Scientist: The target is the Tetracyclin repressor-like C-terminal domain-containing protein from Actinomycetes.

Target sequence: MAEELHTQVARYGTLRPGRPGLEDLIREYLSPEHRDNPGVGCPSAALLDEIGRCEDGTRQAYSDGARAILEEISARLTPEDPRSAQAKAIGLFTMLVGTLQLSRALSDQKHADEVLELGIENALAFMG

Starting binder: SEELEDVEEIARLLARINKILRKAPINSKLGSVFLYIMFFGPEDAEEAVESAADDIEDLTEDDREFIELLRELVKVLRRRRRRRARRRAAQ

Backbone model:
């Protein structure tokens, strides 16, 4: 378990520039290994569930921090003009989180696997 | 509560990270580590942060501050995960 996740994280420090790096991220995020390890899940998704109960100051800080995540995605989509990729970064982020959560909610493993596979295809096509 | 305090601390760290990213160029290896931490969590992230820091020649002051924020982020994320695991085991 930790060794498998470490192998995936090892690619982390060697993430290829631009879109190839995002493709690796997409495939790792929507992997059966990630789906089956909810305790080692995405901090970004976990924070979304909890922020709504926070005071306004904390919600503002998260709003600022979420921008950082989205801008790192945008910079890898369109390095020369990241603002033009802002909508795609938001779309990609929500597709990843939503797809993984949907797959985790399904009891039929065959159906859950299909959601992941189609989710990868959708995300890659969405990036264009 | 402890959960709410952890969320608040993480939010503040993310805001500080955002502030640096908006003010100065940061080495892309650090951005990559940050992105992976936020999608995959803190396991083995400590090693990834230190490996990236060691691989960067001529760290800027902003790079160094970013590295410290990543270290703090990993610590808080690990603490939160341990607290949640203990609560699940107790139920």
């Amino acid at each position: 378990m930790a060794e498998e996740l470490h192998t995936q994280v090892a690619r982390y420090g060697t993430l290829r520039p631009g879109r190839p790096g995002l493709e690796d991220l997409i495939r790792e995020y929507l992997s059966p290994e990630h789906r089956d390890n909810p305790g080692v899940g995405c901090p970004s998704a976990a924070l979304l569930d909890e922020i709504g109960r926070c005071e306004d100051g904390t919600r503002q800080a998260y709003s600022d921090g979420a921008r950082a995540i989205l801008e790192e995605i945008s910079a890898r989509l369109t390095p020369e003009d990241p603002r033009s990729a802002q909508a795609k970064a938001i779309g990609l982020f929500t597709m990843l989180v939503g797809t993984l959560q949907l797959s985790r909610a399904l009891s039929d493993q065959k159906h859950a696997d299909e959601v992941l596979e189609l989710g990868i295809e959708n995300a890659l096509a969405f990036m264009g | 509560s402890e959960e709410l305090e952890d969320v608040e601390e993480i939010a503040r760290l993310l805001a500080r990270i955002n502030k640096i990213l908006r003010k100065a160029p940061i080495n892309s290896k650090l951005g990559s580590v940050f992105l992976y931490i936020m999608f995959f969590g803190p396991e083995d992230a400590e090693e990834a942060v230190e490996s990236a820091a060691d691989d960067i020649e001529d760290l800027t002051e902003d790079d160094r501050e970013f590295i410290e924020l990543l270290r703090e982020l990993v610590k808080v994320l690990r603490r939160r995960r341990r607290r949640r695991a203990r609560r699940r085991a107790a139920q």

Colleague: Every structure here, and every verdict on whether binding rises, falls or holds, is computed rather than measured.

Scientist: What does I37W/F40S do? On binder helix 2, I37 grazes target P43, and F40 lies against target L25, E28, Y29 and H34.

Colleague: Computed binding goes down sharply. W37 makes only glancing contacts, and S40 loses target Y29 and H34. Serine is probably too small to cover that patch, though the tryptophan may share the blame.

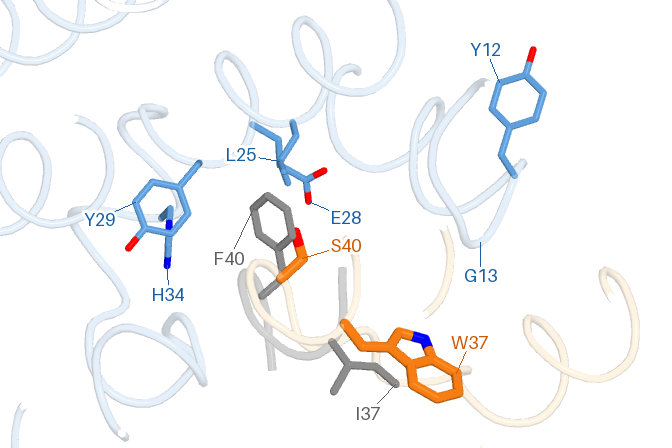
F40S and I37W near target L25, E28, Y29 and H34, with old side chains gray, new ones orange and target residues blue. Here and below, any dashes link polar atoms that lie close in one sampled model; the description keeps to bonds found in a majority of the models.

Scientist: And E8W/A11F/E47H? On binder helix 1, E8 touches target T58 near the like-charged E55, and A11 meets target A61 and Y62. Binder E47 has no steady partner.

Colleague: It is a much poorer predicted binder. F11 adds target L47, I51 and T58, H47 reaches target R11, and W8 only brushes target A61. Despite the added contacts, a ring at position 11 may crowd the helix.

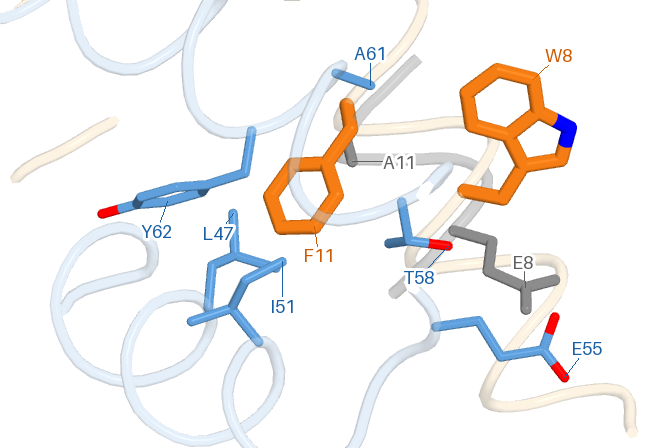
A11F and E8W beside target L47, I51, T58, A61 and Y62.

Scientist: What about V7M/K19A? Binder V7 rests on target L47 and E50, while K19 makes no lasting contact.

Colleague: The calculation favors it, making it the best design so far. M7 keeps the same partners and A19 has none, so the contacts don't explain the gain. Flexible methionine might simply fit better.

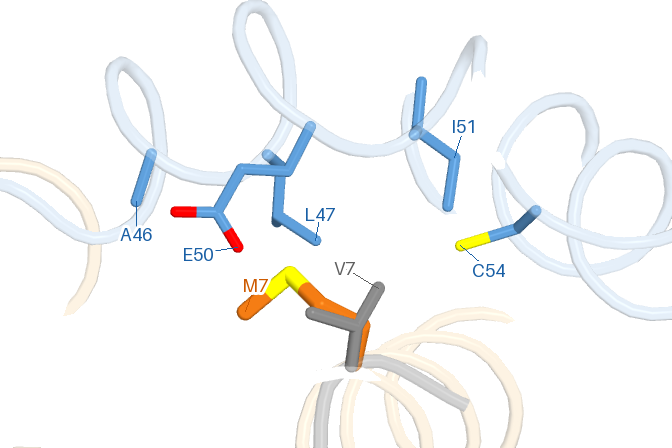
V7M among target A46, L47, E50, I51 and C54.

Scientist: With those carried forward, what of I37F/F40H/R80S? Binder I37 and F40 sit as before, and R80, on helix 4, forms a salt bridge with target E50.

Colleague: It is strongly disfavored, and no reliable binding arrangement emerges. A more polar ring at 40 and a serine too short for the bridge could both contribute.

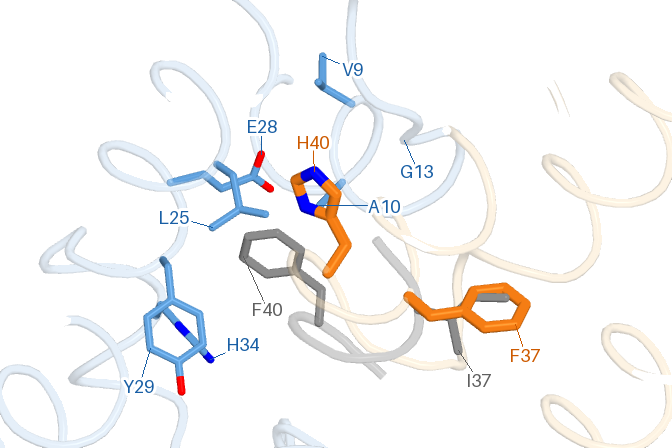
F40H and I37F laid onto the earlier design's pose, near target G13, L25, E28, Y29 and H34.

Scientist: How about Y36I/F40V/E47D? Binder Y36 touches target A10 and hydrogen-bonds to target E28, F40 covers its patch, and E47 now hydrogen-bonds to target Y12.

Colleague: Computed binding falls a long way. I36 moves to target V9, T14 and L15, V40 hardly reaches anything, and D47 has no partner. Shorter side chains seem unable to span these gaps.

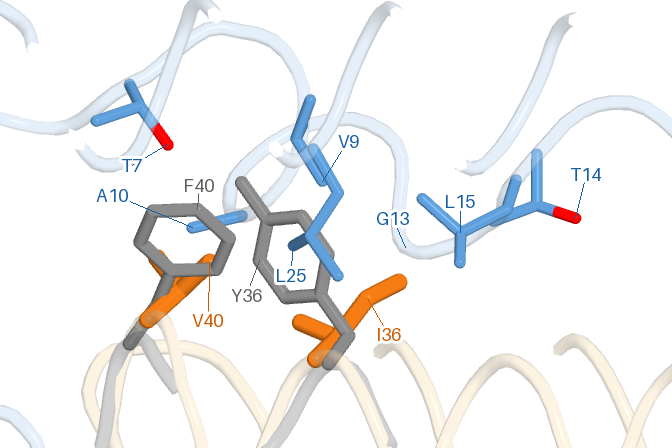
Y36I and F40V with target V9, A10, T14, L15 and L25.

Scientist: And N18D/G41S/L77F? Binder N18 hydrogen-bonds to the backbone of target D64 and touches target A68. Binder G41 skims target G41 and P43, and L77 leans on that proline.

Colleague: Predicted binding is about unchanged, so these are not kept. D18 pairs with target R67 but sits near the like-charged D64, while S41 and F77 both contact target P43. Binder R80 and R84 lose their bridges to target E50, so gains and losses may cancel.

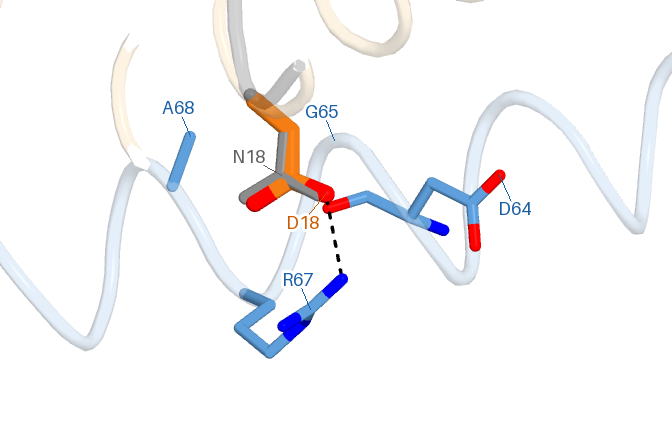
N18D beside target D64, G65, R67 and A68.

Scientist: What happens with M38F/F39L/A48F? Binder M38 touches target P43 and I69, and its backbone bonds to target S44. F39 nestles among target L25, Y29, I73 and F93, and A48 grazes target Y12 and G13.

Colleague: This is predicted to diminish binding greatly. F38 keeps a bond to target S44 and spreads toward target L47 and F93, L39 loses target I73, and F48 meets target A10. Moving the ring one position along probably fills the hydrophobic pocket less well.

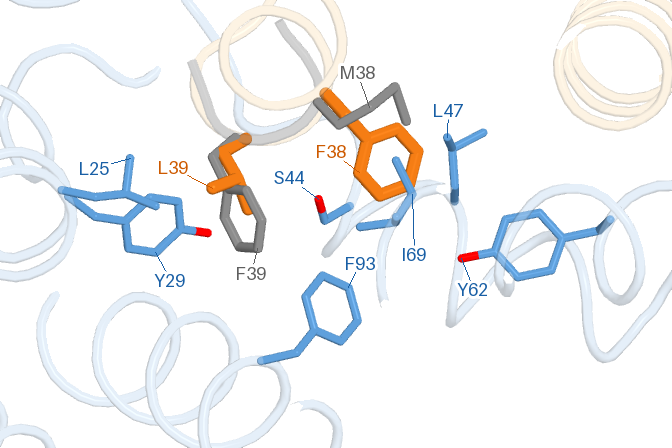
F39L and M38F among target L25, Y29, S44, L47, I69 and F93.

Scientist: Then N18K/M38Q? Binder N18 holds the target D64 backbone, and M38 lies by target P43, S44 and I69.

Colleague: It is a far poorer predicted binder, with no dependable placement. Glutamine would put a polar amide in greasy surroundings, and lysine might be repelled by target R67.

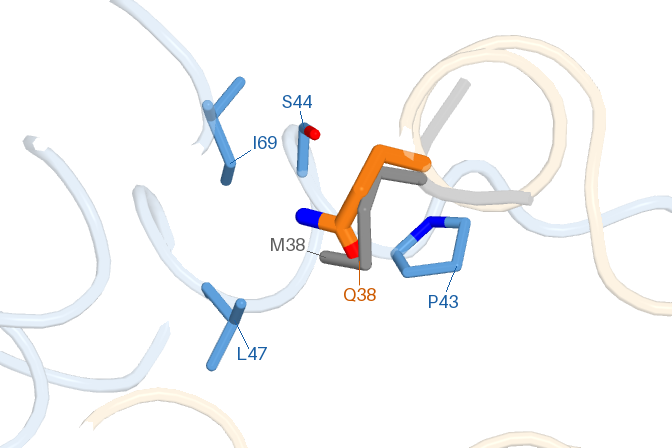
M38Q laid onto the earlier design's pose, by target P43, S44, L47 and I69.

Scientist: What about L35F/F40M/A45R? Binder L35 contacts target L15, L25, E72 and I73, F40 reaches from target L25 to H34, and A45 has no steady contact.

Colleague: The calculation heavily disfavors it and finds no convincing complex. Phenylalanine may be too bulky for the leucine's slot, but no single substitution can be blamed.

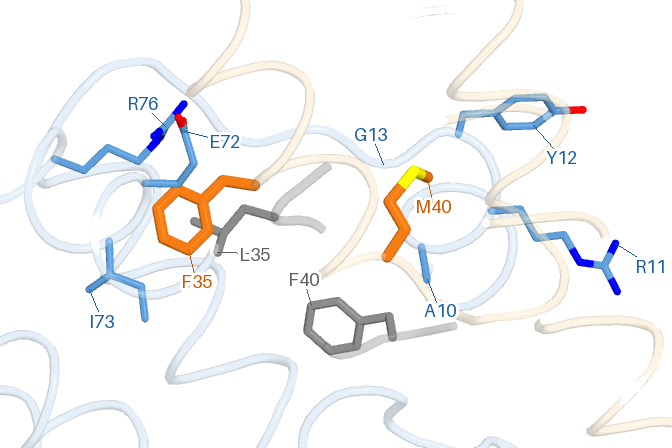
F40M and L35F laid onto the earlier design's pose, with target Y12, E72, I73 and R76.

Scientist: And I10R/F39I? Binder I10 rests against target L47, and F39 occupies the pocket lined by target Y29 and F93.

Colleague: Computed binding drops steeply, and the binder's position becomes uncertain. Arginine brings charge to a hydrophobic contact, and isoleucine likely underfills the pocket.

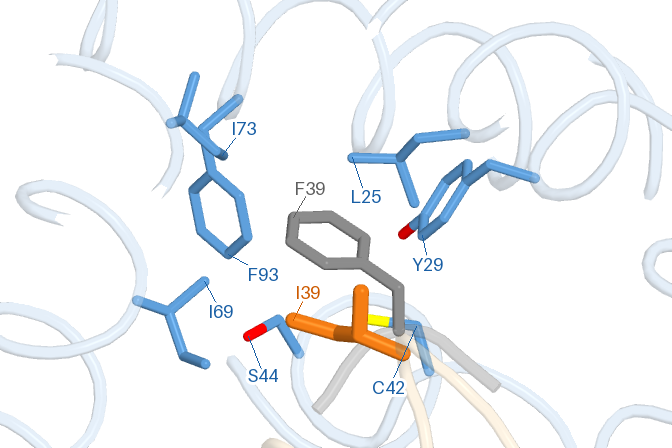
F39I with target L25, Y29, I69, I73 and F93.

Scientist: How does M7K/E8Q/S32Q fare? Binder M7 touches target L47 and E50, and E8 touches target T58. S32 meets target L15 and hydrogen-bonds to target R76.

Colleague: It is much poorer as a predicted binder, lacking any trustworthy docking. Lysine and glutamine may be too polar beside target L47 and L15, respectively.

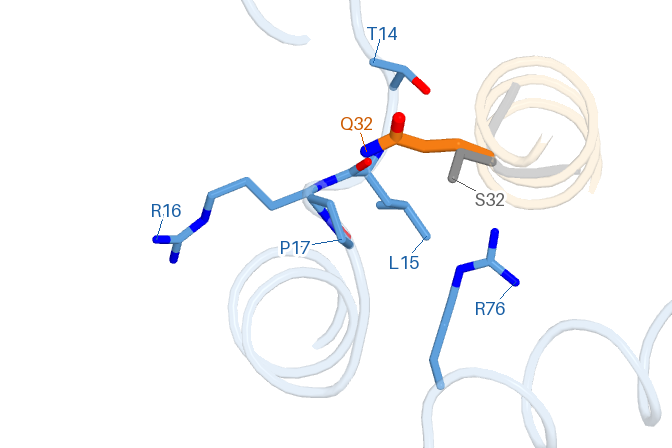
S32Q laid onto the earlier design's pose, near target L15, P17 and R76.

Scientist: What of F39W/L77Q? Binder F39 sits in its hydrophobic pocket, and L77 covers target P43.

Colleague: This mutant is strongly disfavored, with no credible bound arrangement. Tryptophan may overfill a pocket sized for phenylalanine, and glutamine offers the proline less nonpolar surface.

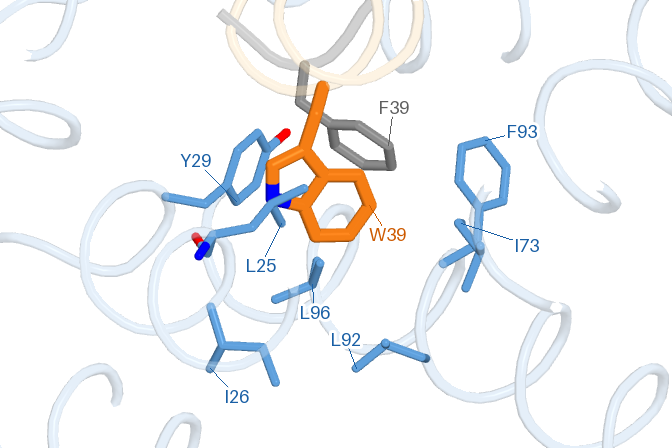
F39W laid onto the earlier design's pose, among target L25, Y29, I73, F93 and L96.

Scientist: And V33I/Y36F? Binder V33 brushes target T14, while Y36 touches target A10 and hydrogen-bonds to target E28.

Colleague: Computed binding goes down. I33 stays peripheral, and F36 lies along target V9, A10 and G13 to L15. It has no hydroxyl for target E28, a bond also missing with isoleucine, which suggests that bond matters.

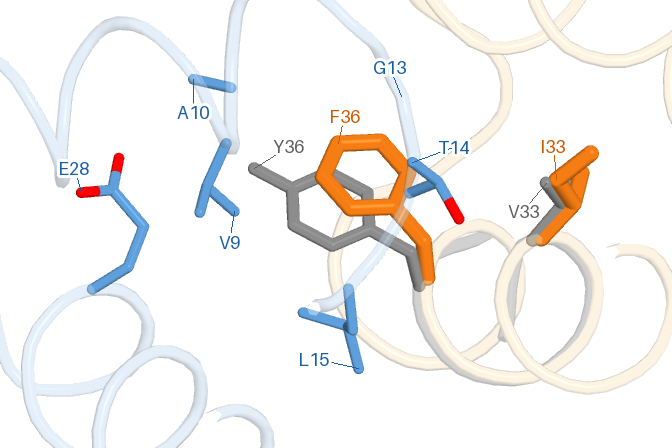
Y36F and V33I beside target V9, A10, G13, T14, L15 and E28.

Scientist: What about L4F/I10D? Binder L4 just reaches target C54, and I10 sits against target L47.

Colleague: It is predicted to diminish binding severely. F4 finds no steady partner, and D10 hydrogen-bonds to target Y62. Both it and binder M7 lose target L47. Together with I10R, this suggests that charge suits position 10 poorly.

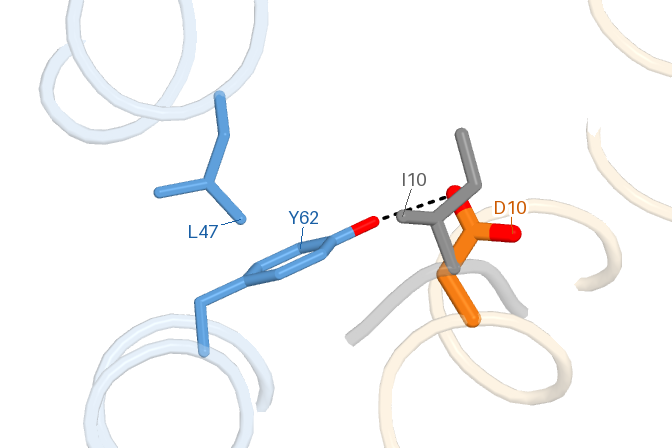
I10D with target L47 and Y62.

Scientist: Then F40M/A48L/R81Q? Binder F40 covers target L25, E28, Y29 and H34, A48 skims target Y12 and G13, and R81 touches target V40.

Colleague: It is a better predicted binder and becomes the best design so far. M40 retains target E28, Y29 and H34, L48 reaches target R11 and L15, and Q81 only grazes target V40. The leucine's added contact may help, though nothing isolates it. Methionine evidently can serve at 40, pointing to L35F or A45R in the earlier mutant that shared it.

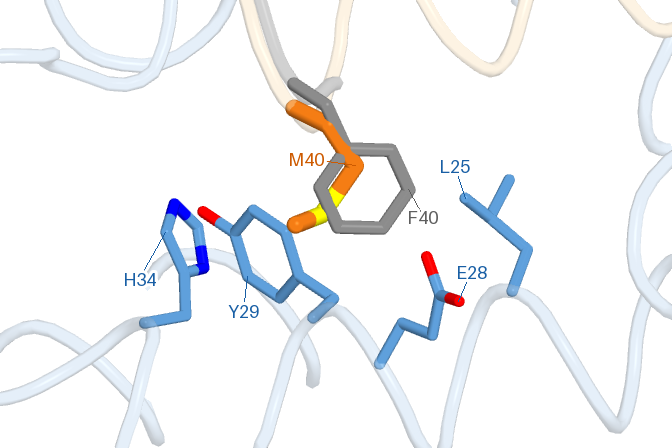
F40M against target L25, E28, Y29 and H34.

Scientist: Building on that, what does E8F/L35R do? Binder E8 touches target T58, and L35 now contacts target E72, I73 and R76.

Colleague: Computed binding plunges, and the binder sits differently. F8 has no steady contact. R35 meets target R11, T14 and L15 and forms a salt bridge with target E28. Its charge probably cannot settle in the leucine's slot.

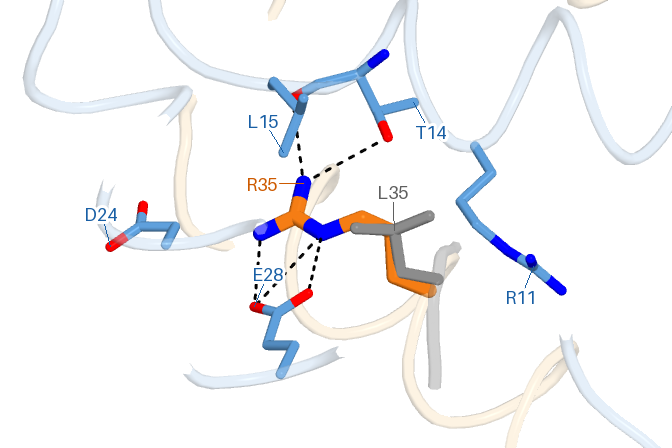
L35R near target R11, T14, L15 and E28, with the old binder laid onto the new pose.

Scientist: And L14W/S32I? Binder L14 lies over target G65, while S32 touches target L15 and bonds to target R76.

Colleague: The calculation disfavors it by a wide margin. W14 adds target L47 and Y62, but binder M7, E8 and A15 each lose a contact, as though the bulk displaces helix 1. I32 touches target L15, G21 and R76 without the hydrogen bond.

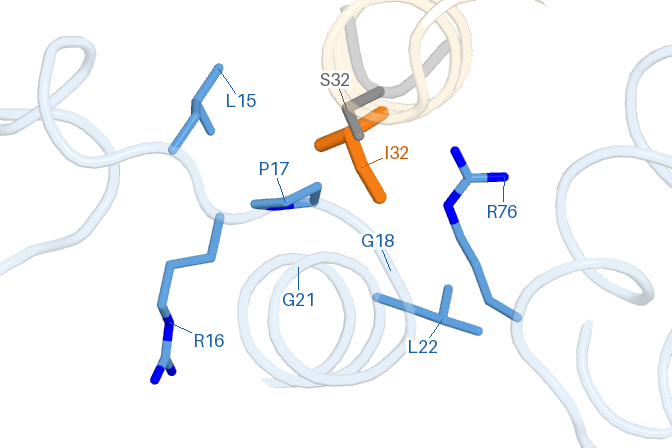
S32I beside target L15, P17, G21, L22 and R76.

Scientist: How about A15I/S32A? Binder A15 faces target A61, and S32 has those same partners, target L15 and R76.

Colleague: It is a far poorer predicted binder. I15 still meets target A61, and A32 keeps only target L15. Binder I10 loses target L47, and N18 its backbone bond. Isoleucine may push helix 1 away, while alanine offers nothing in place of the serine's bond.

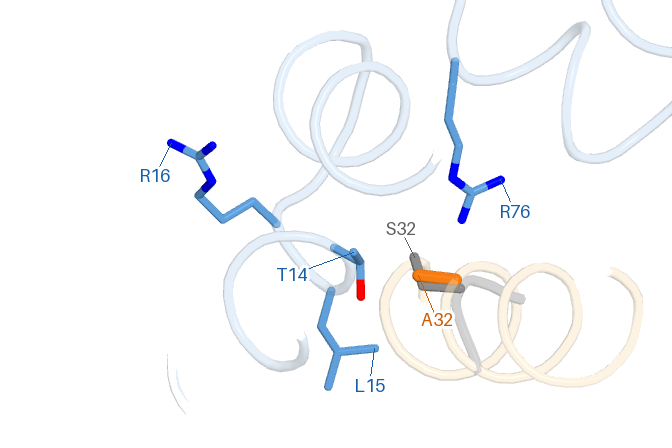
S32A with target T14, L15, R16 and R76.

Scientist: What about S32M/R80W? Binder S32 hydrogen-bonds to target R76, and R80 bridges to target E50.

Colleague: This is predicted to boost binding, and it becomes the best design so far. M32 reaches target L15, P17, G21, L22, L25 and R76, W80 covers target A46, L47 and E50, and binder E3 gains a salt bridge with target R53. Broad packing plausibly outweighs the two lost polar bonds. Methionine offers a long nonpolar reach that glutamine, isoleucine and alanine lack, but either substitution could drive the gain.

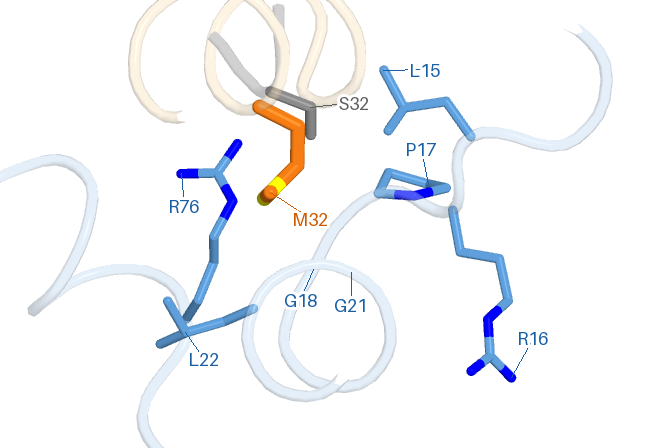
S32M among target L15, P17, G21, L22 and R76.

Scientist: Which design is best overall?

Colleague: That one, carrying V7M/K19A/S32M/F40M/A48L/R80W/R81Q. It is a far better predicted binder than the start, with a confidently modelled interface.

Its sequence is: SEELEDMEEIARLLARINAILRKAPINSKLGMVFLYIMFMGPEDAEELVESAADDIEDLTEDDREFIELLRELVKVLRRWQRRRARRRAAQ

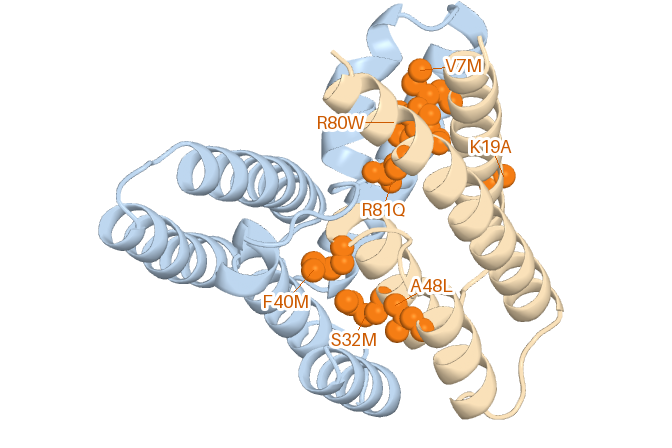
The whole final complex, with the target pale blue, the binder pale orange and side chains that differ from the start as orange spheres.

Scientist: So what does this target want from a binder?

Colleague: The predictions favor a well-fitted hydrophobic core on binder helix 2: phenylalanine at 39 for the pocket around target Y29 and F93, leucine at 35, and methionine at 32 and 38. Position 40 suits methionine or phenylalanine, and tyrosine at 36 can bond to target E28.

On helix 1, they favor nonpolar residues at 7 and 10, leucine at 14, and alanines at 11 and 15 facing target A61. The best design also has leucine at 48, tryptophan at 80 over target A46 and L47, and charged partners for target D49, E50 and R53.

They disfavor charge at 7, 10 or 35, short side chains at 40, resizing F39, and extra bulk at 11, 14 or 15. Since substitutions always came in groups, each of these preferences is an inference.